A nanobody against ribosomal protein uL29

The starting design is a 125-residue nanobody that sits with all three CDR loops against the N-terminal region of large ribosomal subunit protein uL29 from Thermoproteota. Nothing here has been assayed: structures and effects on binding alike are a model's predictions.

Target sequence: MGKYLLRTDDIRKMSREERLRKLQELREELVKLRLKAAVGTLENPGAIRAIRKSIARILTVMREEELGIRRGGEG

Starting design: QVQLVESGGGLVQAGGSLRLSCAASGRPLSTLYMGWFRQAPGKEREFVAAINWSGSRTYYADSVKGRFTISRDNAKNTVYLQMNSLKPEDTAVYYCAAAKFFSGSGPSEDDYDYWGQGTQVTVSS

Computed backbone of the complex, before any changes:
């Protein structure tokens, strides 16, 4: 159910290098899932949405650190 | 890309202890959600324990709570399963598993991307 949806608190604990690696892996996995969808073999269509959300979360955390801020008041 | 090698299995008397190790290679353990499963002869493989990327969250099957402890050593790229107060019903092949993307609780087998070959644990009465 939540296989591809990464928690923001886990992402915040990653280093920059770990986040970049995770982004690359998620983008590669997204390509694979889109190909499965195109040929009609994708069993979980929600997986594409979850990967896109996780990519967006990683990018947001990285931008917050570049700007020296944290959005959302994480505690 | 990720290889998992379990060790530490063996024969032990009931009431005894064993520590299983799972050495990961191919990527830092800090990027992996790790788990242990076990399969007794003639039974389905069942969840035993899991630990998230940072080690801040751990999960256990009810049958092992209070007896088994999962831990991680990122410097050695190794996950451990400390098994205390062992019972004959703990006899099984124990498998280490890893997931690249999962961050939830109590994952099913389908959430894990990589699996070790297994190590046999036999508990005699």
């Amino acid at each position: 159910m939540g296989k591809y949806l990464l928690r923001t608190d886990d992402i915040r604990k990653m280093s920059r290098e770990e986040r970049l690696r995770k982004l690359q892996e998620l983008r590669e996995e997204l390509v694979k899932l889109r190909l499965k969808a195109a040929v009609g073999t994708l069993e979980n269509p929600g997986a594409i949405r979850a990967i896109r959300k996780s990519i967006a979360r990683i990018l947001t955390v990285m931008r917050e650190e570049e700007l020296g801020i944290r959005r959302g008041g994480e505690g | 890309q990720v290889q998992l090698v379990e060790s530490g299995g063996g024969l032990v008397q009931a009431g005894g202890s064993l520590r299983l190790s799972c050495a990961a290679s191919g990527r830092p353990l800090s990027t992996l959600y790790m788990g242990w499963f076990r399969q007794a002869p003639g039974k389905e493989r069942e969840f035993v324990a899991a630990i998230n990327w940072s080690g801040s969250r751990t999960y256990y099957a009810d049958s092992v709570k209070g007896r088994f402890t999962i831990s991680r050593d990122n410097a050695k790229n190794t996950v451990y399963l400390q098994m205390n107060s062992l019972k004959p019903e703990d006899t099984a092949v124990y498998y280490c598993a890893a997931a690249k993307f999962f961050s939830g609780s109590g994952p099913s087998e389908d959430d894990y991307d990589y699996w070790g070959q297994g190590t046999q644990v036999t508990v005699s009465s």

Numbering is sequential along each chain, with no antibody scheme. In CDR1, Arg27 forms a salt bridge with target Glu25, while Ser30 and Thr31 meet target Glu18. In CDR2, Trp53 lies against target Leu6, Asp10, Met14 and Lys22, and Arg57 pairs with target Asp9 and Asp10. In CDR3, Phe101 rests between target Tyr4 and the helix bearing Leu26, and Ser103 hydrogen-bonds to the backbone of target Arg7. Each step edits the working design, the best so far, and is judged against it.

The first step, L32Y/W53F/S56D, is predicted to be beneficial. Leu32 has no steady partner, whereas Tyr32 lies against target Glu25 and hydrogen-bonds to it. The smaller Phe53 keeps target Asp10 and Met14 but releases Leu6 and Lys22. Asp56 turns a hydrogen bond with target Lys13 into a salt bridge. The new polar pairings plausibly help, though no edit is tested alone. All three enter the working design.

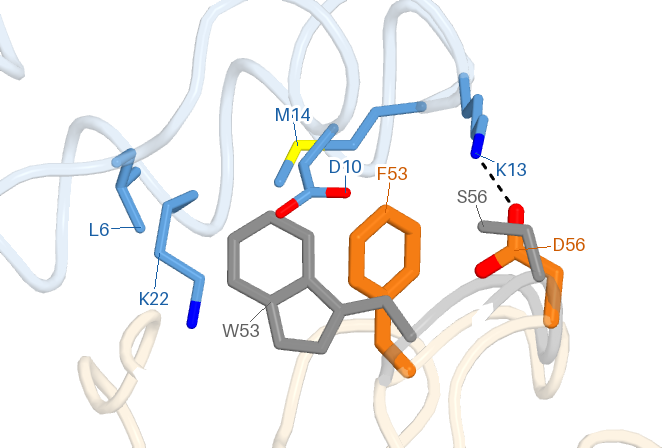
W53F and S56D near target Asp10, Lys13 and Met14, with old side chains gray, new ones orange and target residues blue. In every panel, a dashed line is a polar contact in that particular model; the text follows the consensus of the predictions, so the two can differ.

A99L/F101W scores far below the working design. The model cannot place this variant reliably, so its contacts are unknown. Ala99 has no steady target contact, while Phe101 touches target Lys3, Tyr4, Glu25, Leu26 and Glu29. Enlarging both may disturb the fit of CDR3.

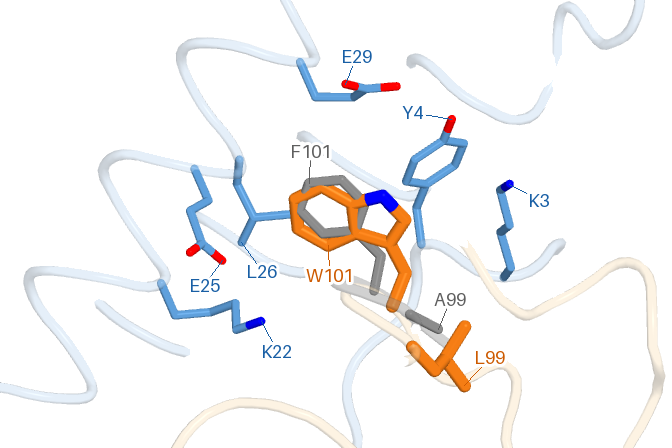
A99L and F101W with target Tyr4, Glu25, Leu26 and Glu29.

F101W/G104S is expected to give a weaker binder. Trp101 reaches the same target residues as phenylalanine, and position 104 only grazes the target's N-terminus before and after. Binder Tyr32 stops packing against target Glu25, so the larger ring may unsettle its surroundings. The milder loss suggests that A99L contributes to the previous result.

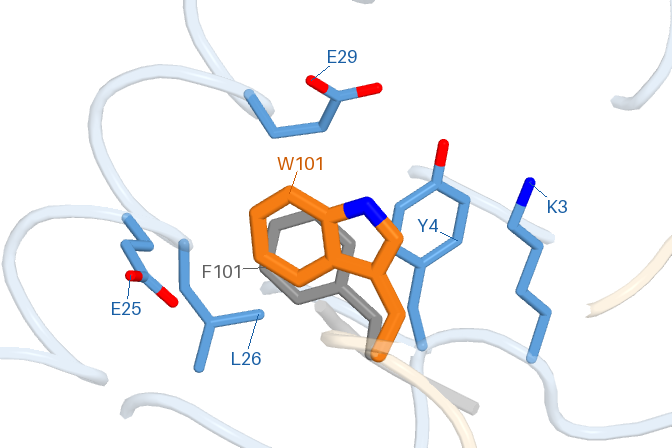
F101W among target Lys3, Tyr4, Glu25, Leu26 and Glu29.

Y32K/D113E is predicted to be strongly deleterious. No dependable binding geometry emerges. Lysine could in principle pair with target Glu25, and glutamate keeps the charge with which Asp113 binds target Lys3. Suitable charge appears insufficient, perhaps because the tyrosine ring or the aspartate's shorter reach matters.

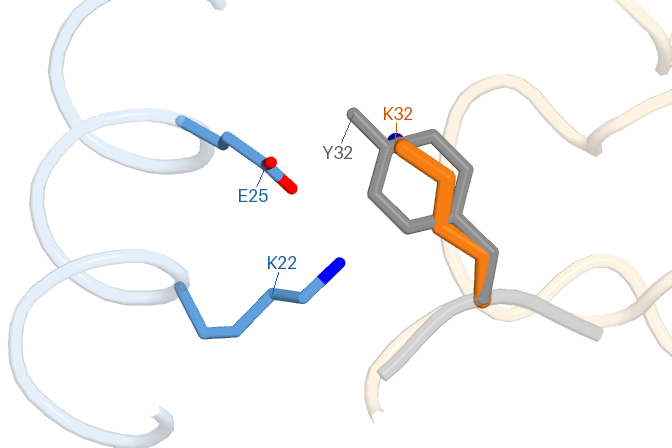
Y32K beside target Lys22 and Glu25.

Y33L/F102I outperforms the working design in silico. Leu33 gives up the tyrosine's hydrogen bond to target Asp10, and Ile102 rests against target Lys3 where Phe102 made a backbone hydrogen bond. Meanwhile, the Phe101 backbone pairs with that of target Tyr4, and Ser103 regains its bond to the backbone of target Arg7. The β-branched isoleucine may favor an extended CDR3 that lines up with the target loop, but its effect cannot be separated from that of Leu33. Both are carried forward.

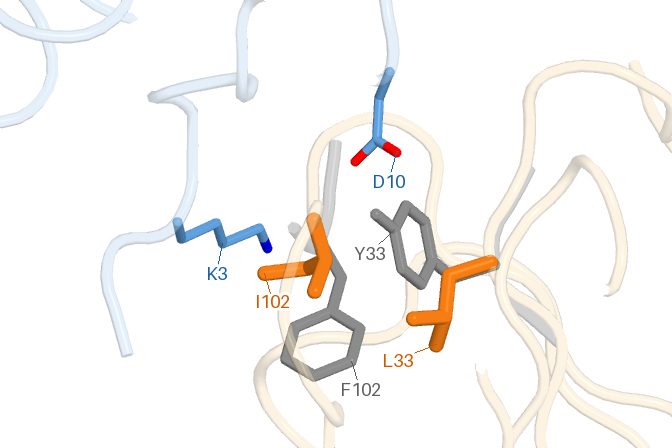
F102I and Y33L with target Lys3 and Asp10.

R27T/S105G scores above this new working design. Arg27 loses its salt bridge to target Glu25, and Thr27 merely brushes target Arg21. Position 105 has no steady contact in either form. A hydrogen bond from Thr31 to target Lys22 and the salt bridge from Asp113 to target Lys3 also disappear, so the contacts do not explain the gain. Less positive charge near target Arg21 or a freer CDR3 turn are possibilities. Both edits are kept.

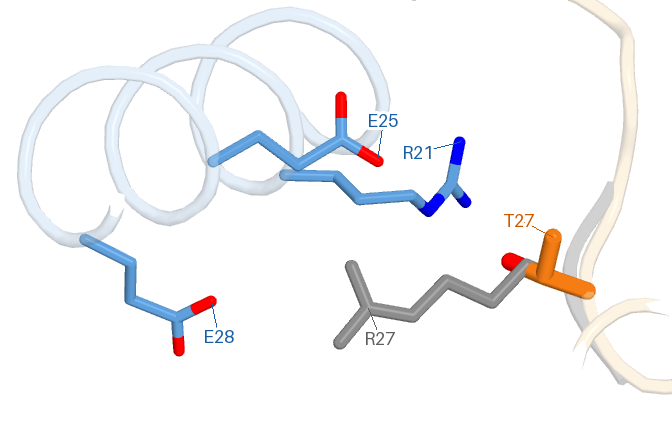
R27T near target Arg21, Glu25 and Glu28.

R57L/G104L is expected to make a much weaker binder. The model finds no convincing placement for it. Arg57 lies along target Arg7 and forms a salt bridge with target Asp10, which leucine cannot do. Gly104 has no steady contact, but may allow a loop shape that a bulky residue resists.

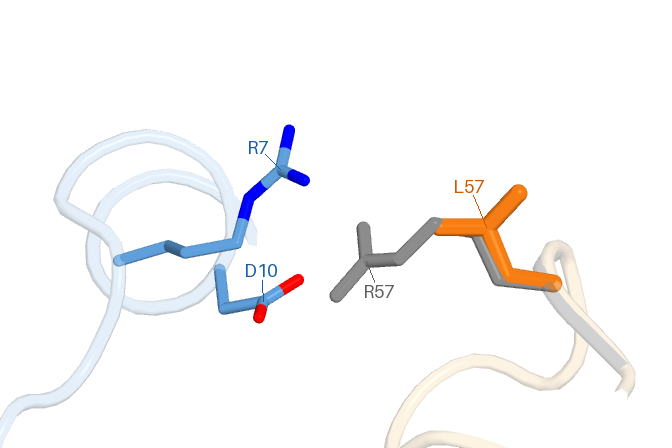
R57L, overlaid on the working design's pose, with target Arg7 and Asp10.

S103K/D111E underperforms by a wide margin in silico. Ser103 hydrogen-bonds to target Asp10 and to the backbone of target Arg7; Lys103 still touches Arg7 but makes neither bond. Glu111 loses the aspartate's marginal contact with target Lys3. The backbone pairing of Phe101 with target Tyr4 also goes, as do the contacts of Ile102 and Asp110 with target Lys3. A long cation in place of a small hydroxyl may push the two loops apart.

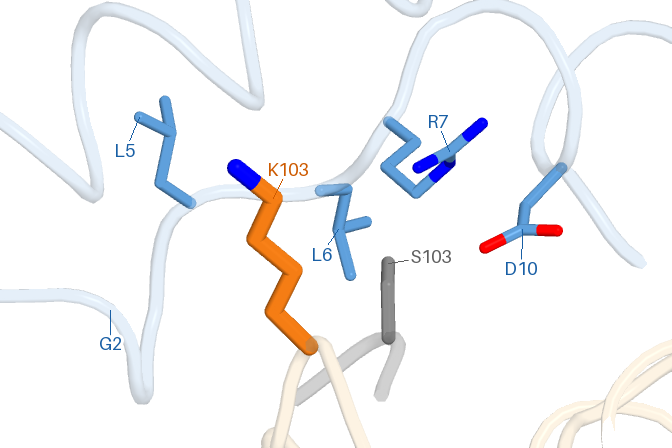
S103K beside target Leu5, Leu6, Arg7 and Asp10.

T31H/S103K is predicted to be highly deleterious. Its placement is too uncertain for contacts to be read. Besides losing the serine, it puts an imidazole ring where compact Thr31 fits against target Met14 and Glu18, which may add crowding.

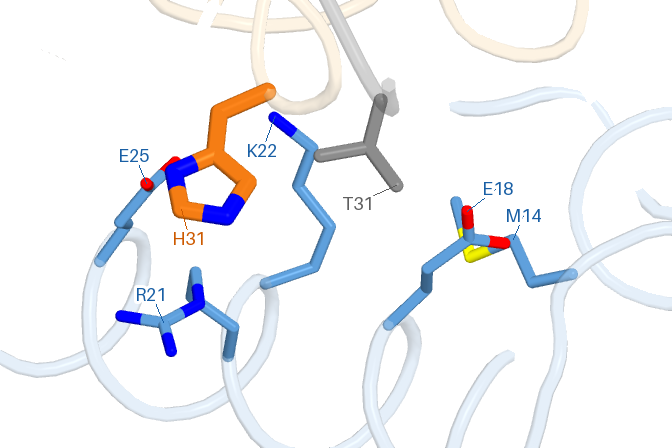
T31H with target Met14, Glu18 and Lys22.

K100Y/F101L scores far below the working design. Tyr100 preserves the lysine's backbone bond to target Lys22 and its contact with Glu25, and adds target Glu29. Leu101 retains target Tyr4 and Leu26 but no longer reaches Glu25 or Glu29. The smaller side chain may underfill this site, and removing a positive charge beside two target glutamates may also be costly.

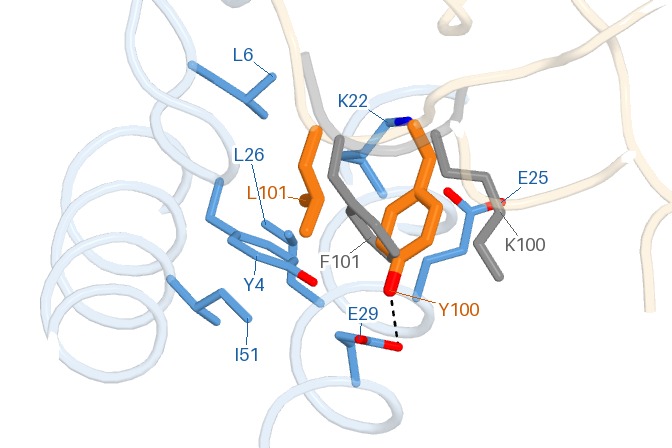
K100Y and F101L among target Tyr4, Lys22, Glu25, Leu26 and Glu29.

With R57M/I102P, a much weaker binder is expected. Met57 loses the arginine's hold on target Arg7 and Asp10, and Pro102 scarcely reaches target Lys3. The nanobody shifts, Phe53 leaves target Met14, and CDR3 loses its bonds to the backbones of target Tyr4 and Arg7. Both the missing salt bridge and proline's constrained backbone are plausible causes.

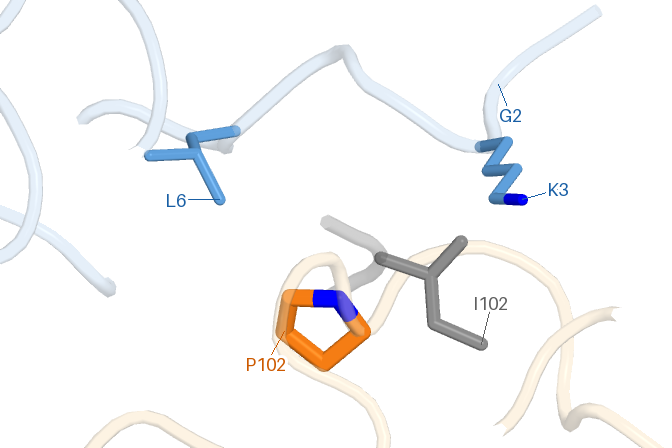
I102P near target Gly2, Lys3 and Leu6.

T31S/Y32L/I102F underperforms severely in silico. Ser31 keeps the backbone bond to target Lys22 but, lacking threonine's methyl group, loses target Met14 and Glu18. Leu32 gives up target Glu25. Phe102 still lies against target Lys3, although binder Asp110 loses its bond to that residue. New contacts elsewhere with target Leu6 and Lys13 apparently cannot make up for a loosened CDR1.

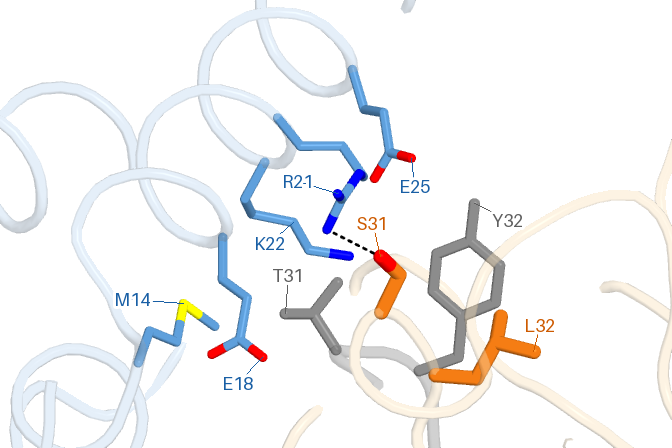
T31S and Y32L with target Met14, Glu18, Lys22 and Glu25.

S103R/D111E is predicted to be strongly deleterious. Arg103 lies against target Leu5 and Arg7 without the serine's hydrogen bonds, and position 111 stays marginal to target Lys3. Ile102 trades packing for a backbone bond with Lys3, while Phe101 loses its backbone bond with target Tyr4. This resembles the pairing before Y33L/F102I and suggests that CDR3 has slipped.

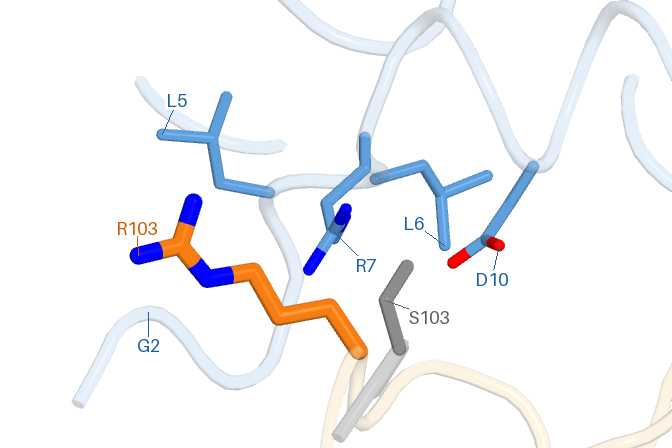
S103R beside target Leu5, Leu6, Arg7 and Asp10.

S30D/G104P/D111N scores far below the working design. Asp30 gains a salt bridge with target Arg21, but replaces a hydrogen bond to target Glu18 with a close approach of like charges. Positions 104 and 111 make little or no contact before or after. Even so, the CDR3 bonds to the backbones of target Tyr4 and Arg7 vanish, possibly because proline reshapes the loop.

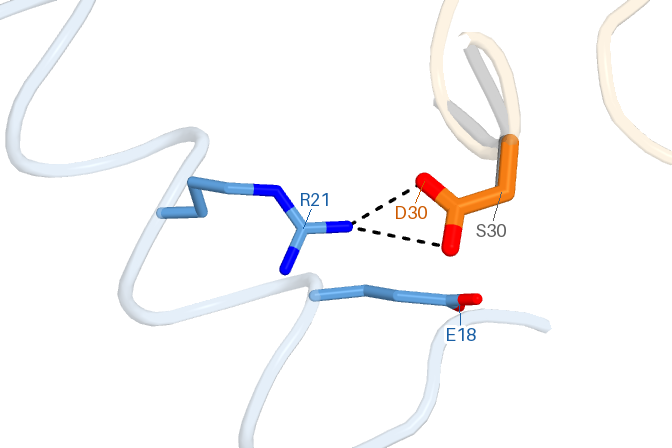
S30D with target Glu18 and Arg21.

Y32F/S103K is expected to yield a far weaker binder. Without the hydroxyl, Phe32 cannot hydrogen-bond to target Glu25 and hardly meets it. Lys103 leaves target Arg7 and Asp10 and only skims Gly2 and Lys3, and the backbone pairing with target Tyr4 is again lost. Every variant carrying S103K fares poorly, which implicates that edit without isolating it.

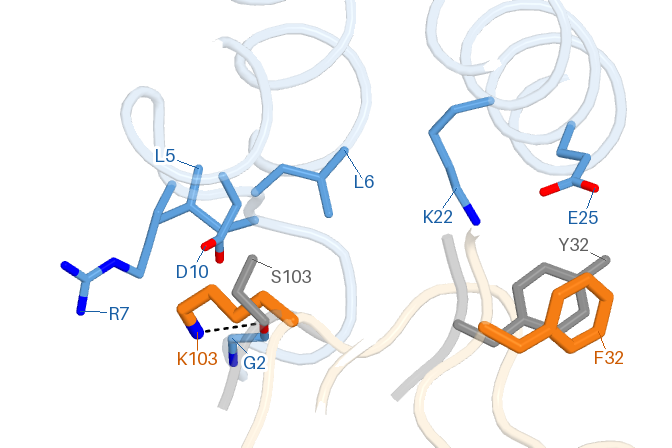
S103K and Y32F with target Arg7, Asp10, Lys22 and Glu25.

N52V/S103I underperforms in silico. Val52 loses the asparagine's faint contact with target Asp10. Ile103 exchanges the serine's hydrogen bonds for packing against target Leu5 and Leu6, and target Lys3 swaps its bond with binder Asp110 for a salt bridge with Asp111. The nonpolar contacts and the surviving backbone pairing with target Tyr4 may explain why the loss is smaller than in the variants with lysine or arginine at 103.

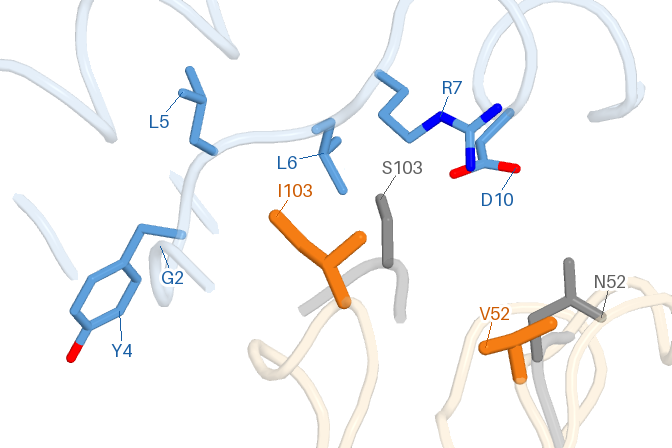
S103I and N52V near target Leu5, Leu6, Arg7 and Asp10.

T31P/D111N is predicted to be deleterious. Pro31 retains the backbone bond to target Lys22 but, like serine, loses target Met14 and Glu18. Asn111 remains as peripheral to target Lys3 as the aspartate, so the lost threonine packing is the likelier cause.

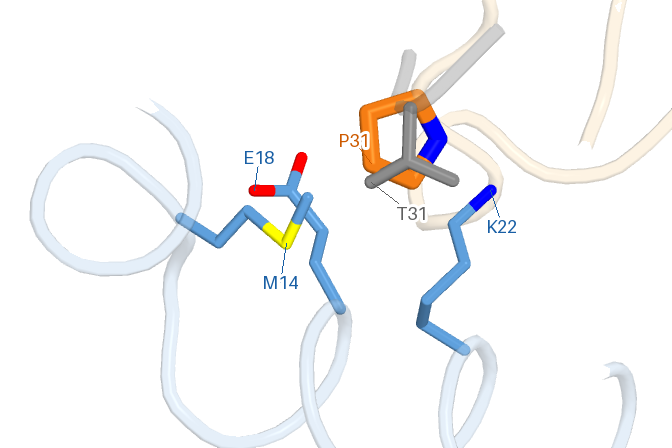
T31P with target Met14, Glu18 and Lys22.

The best design overall is the one reached at the sixth step, carrying R27T/L32Y/Y33L/W53F/S56D/F102I/S105G. It is predicted to be a much stronger binder than the start, and its interface is modelled with confidence.

Final design: QVQLVESGGGLVQAGGSLRLSCAASGTPLSTYLMGWFRQAPGKEREFVAAINFSGDRTYYADSVKGRFTISRDNAKNTVYLQMNSLKPEDTAVYYCAAAKFISGGGPSEDDYDYWGQGTQVTVSS

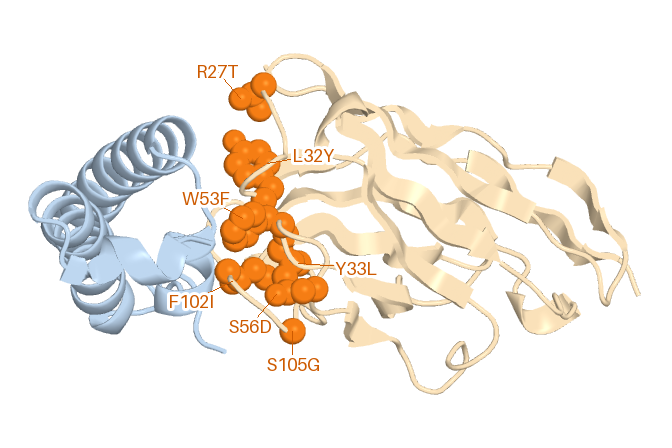
The whole final complex, with the target pale blue, the binder pale orange and side chains that differ from the start as orange spheres.

The predictions favor a binder whose CDR3 follows the target's N-terminal loop and bonds to its backbone at Tyr4 and Arg7. They favor phenylalanine at 101 to span target Tyr4, Glu25, Leu26 and Glu29, flanked by Lys100 and Ile102, and a small hydroxyl at 103 for target Arg7 and Asp10. In CDR1, the preferred residues are Ser30 for target Glu18, Thr31 with its methyl group for target Met14 and Glu18, and Tyr32 with its ring and hydroxyl for target Glu25. In CDR2, Phe53 covers target Met14, while Asp56 and Arg57 complement the charges of target Lys13 and Asp10.

Because the edits come in groups, these preferences are inferences. The predictions argue most consistently against a large residue at binder position 103, especially a cation. They also disfavor variants that resize Phe101, replace Thr31 or Tyr32, remove the charge of Arg57, put proline at 102 or give Gly104 a side chain.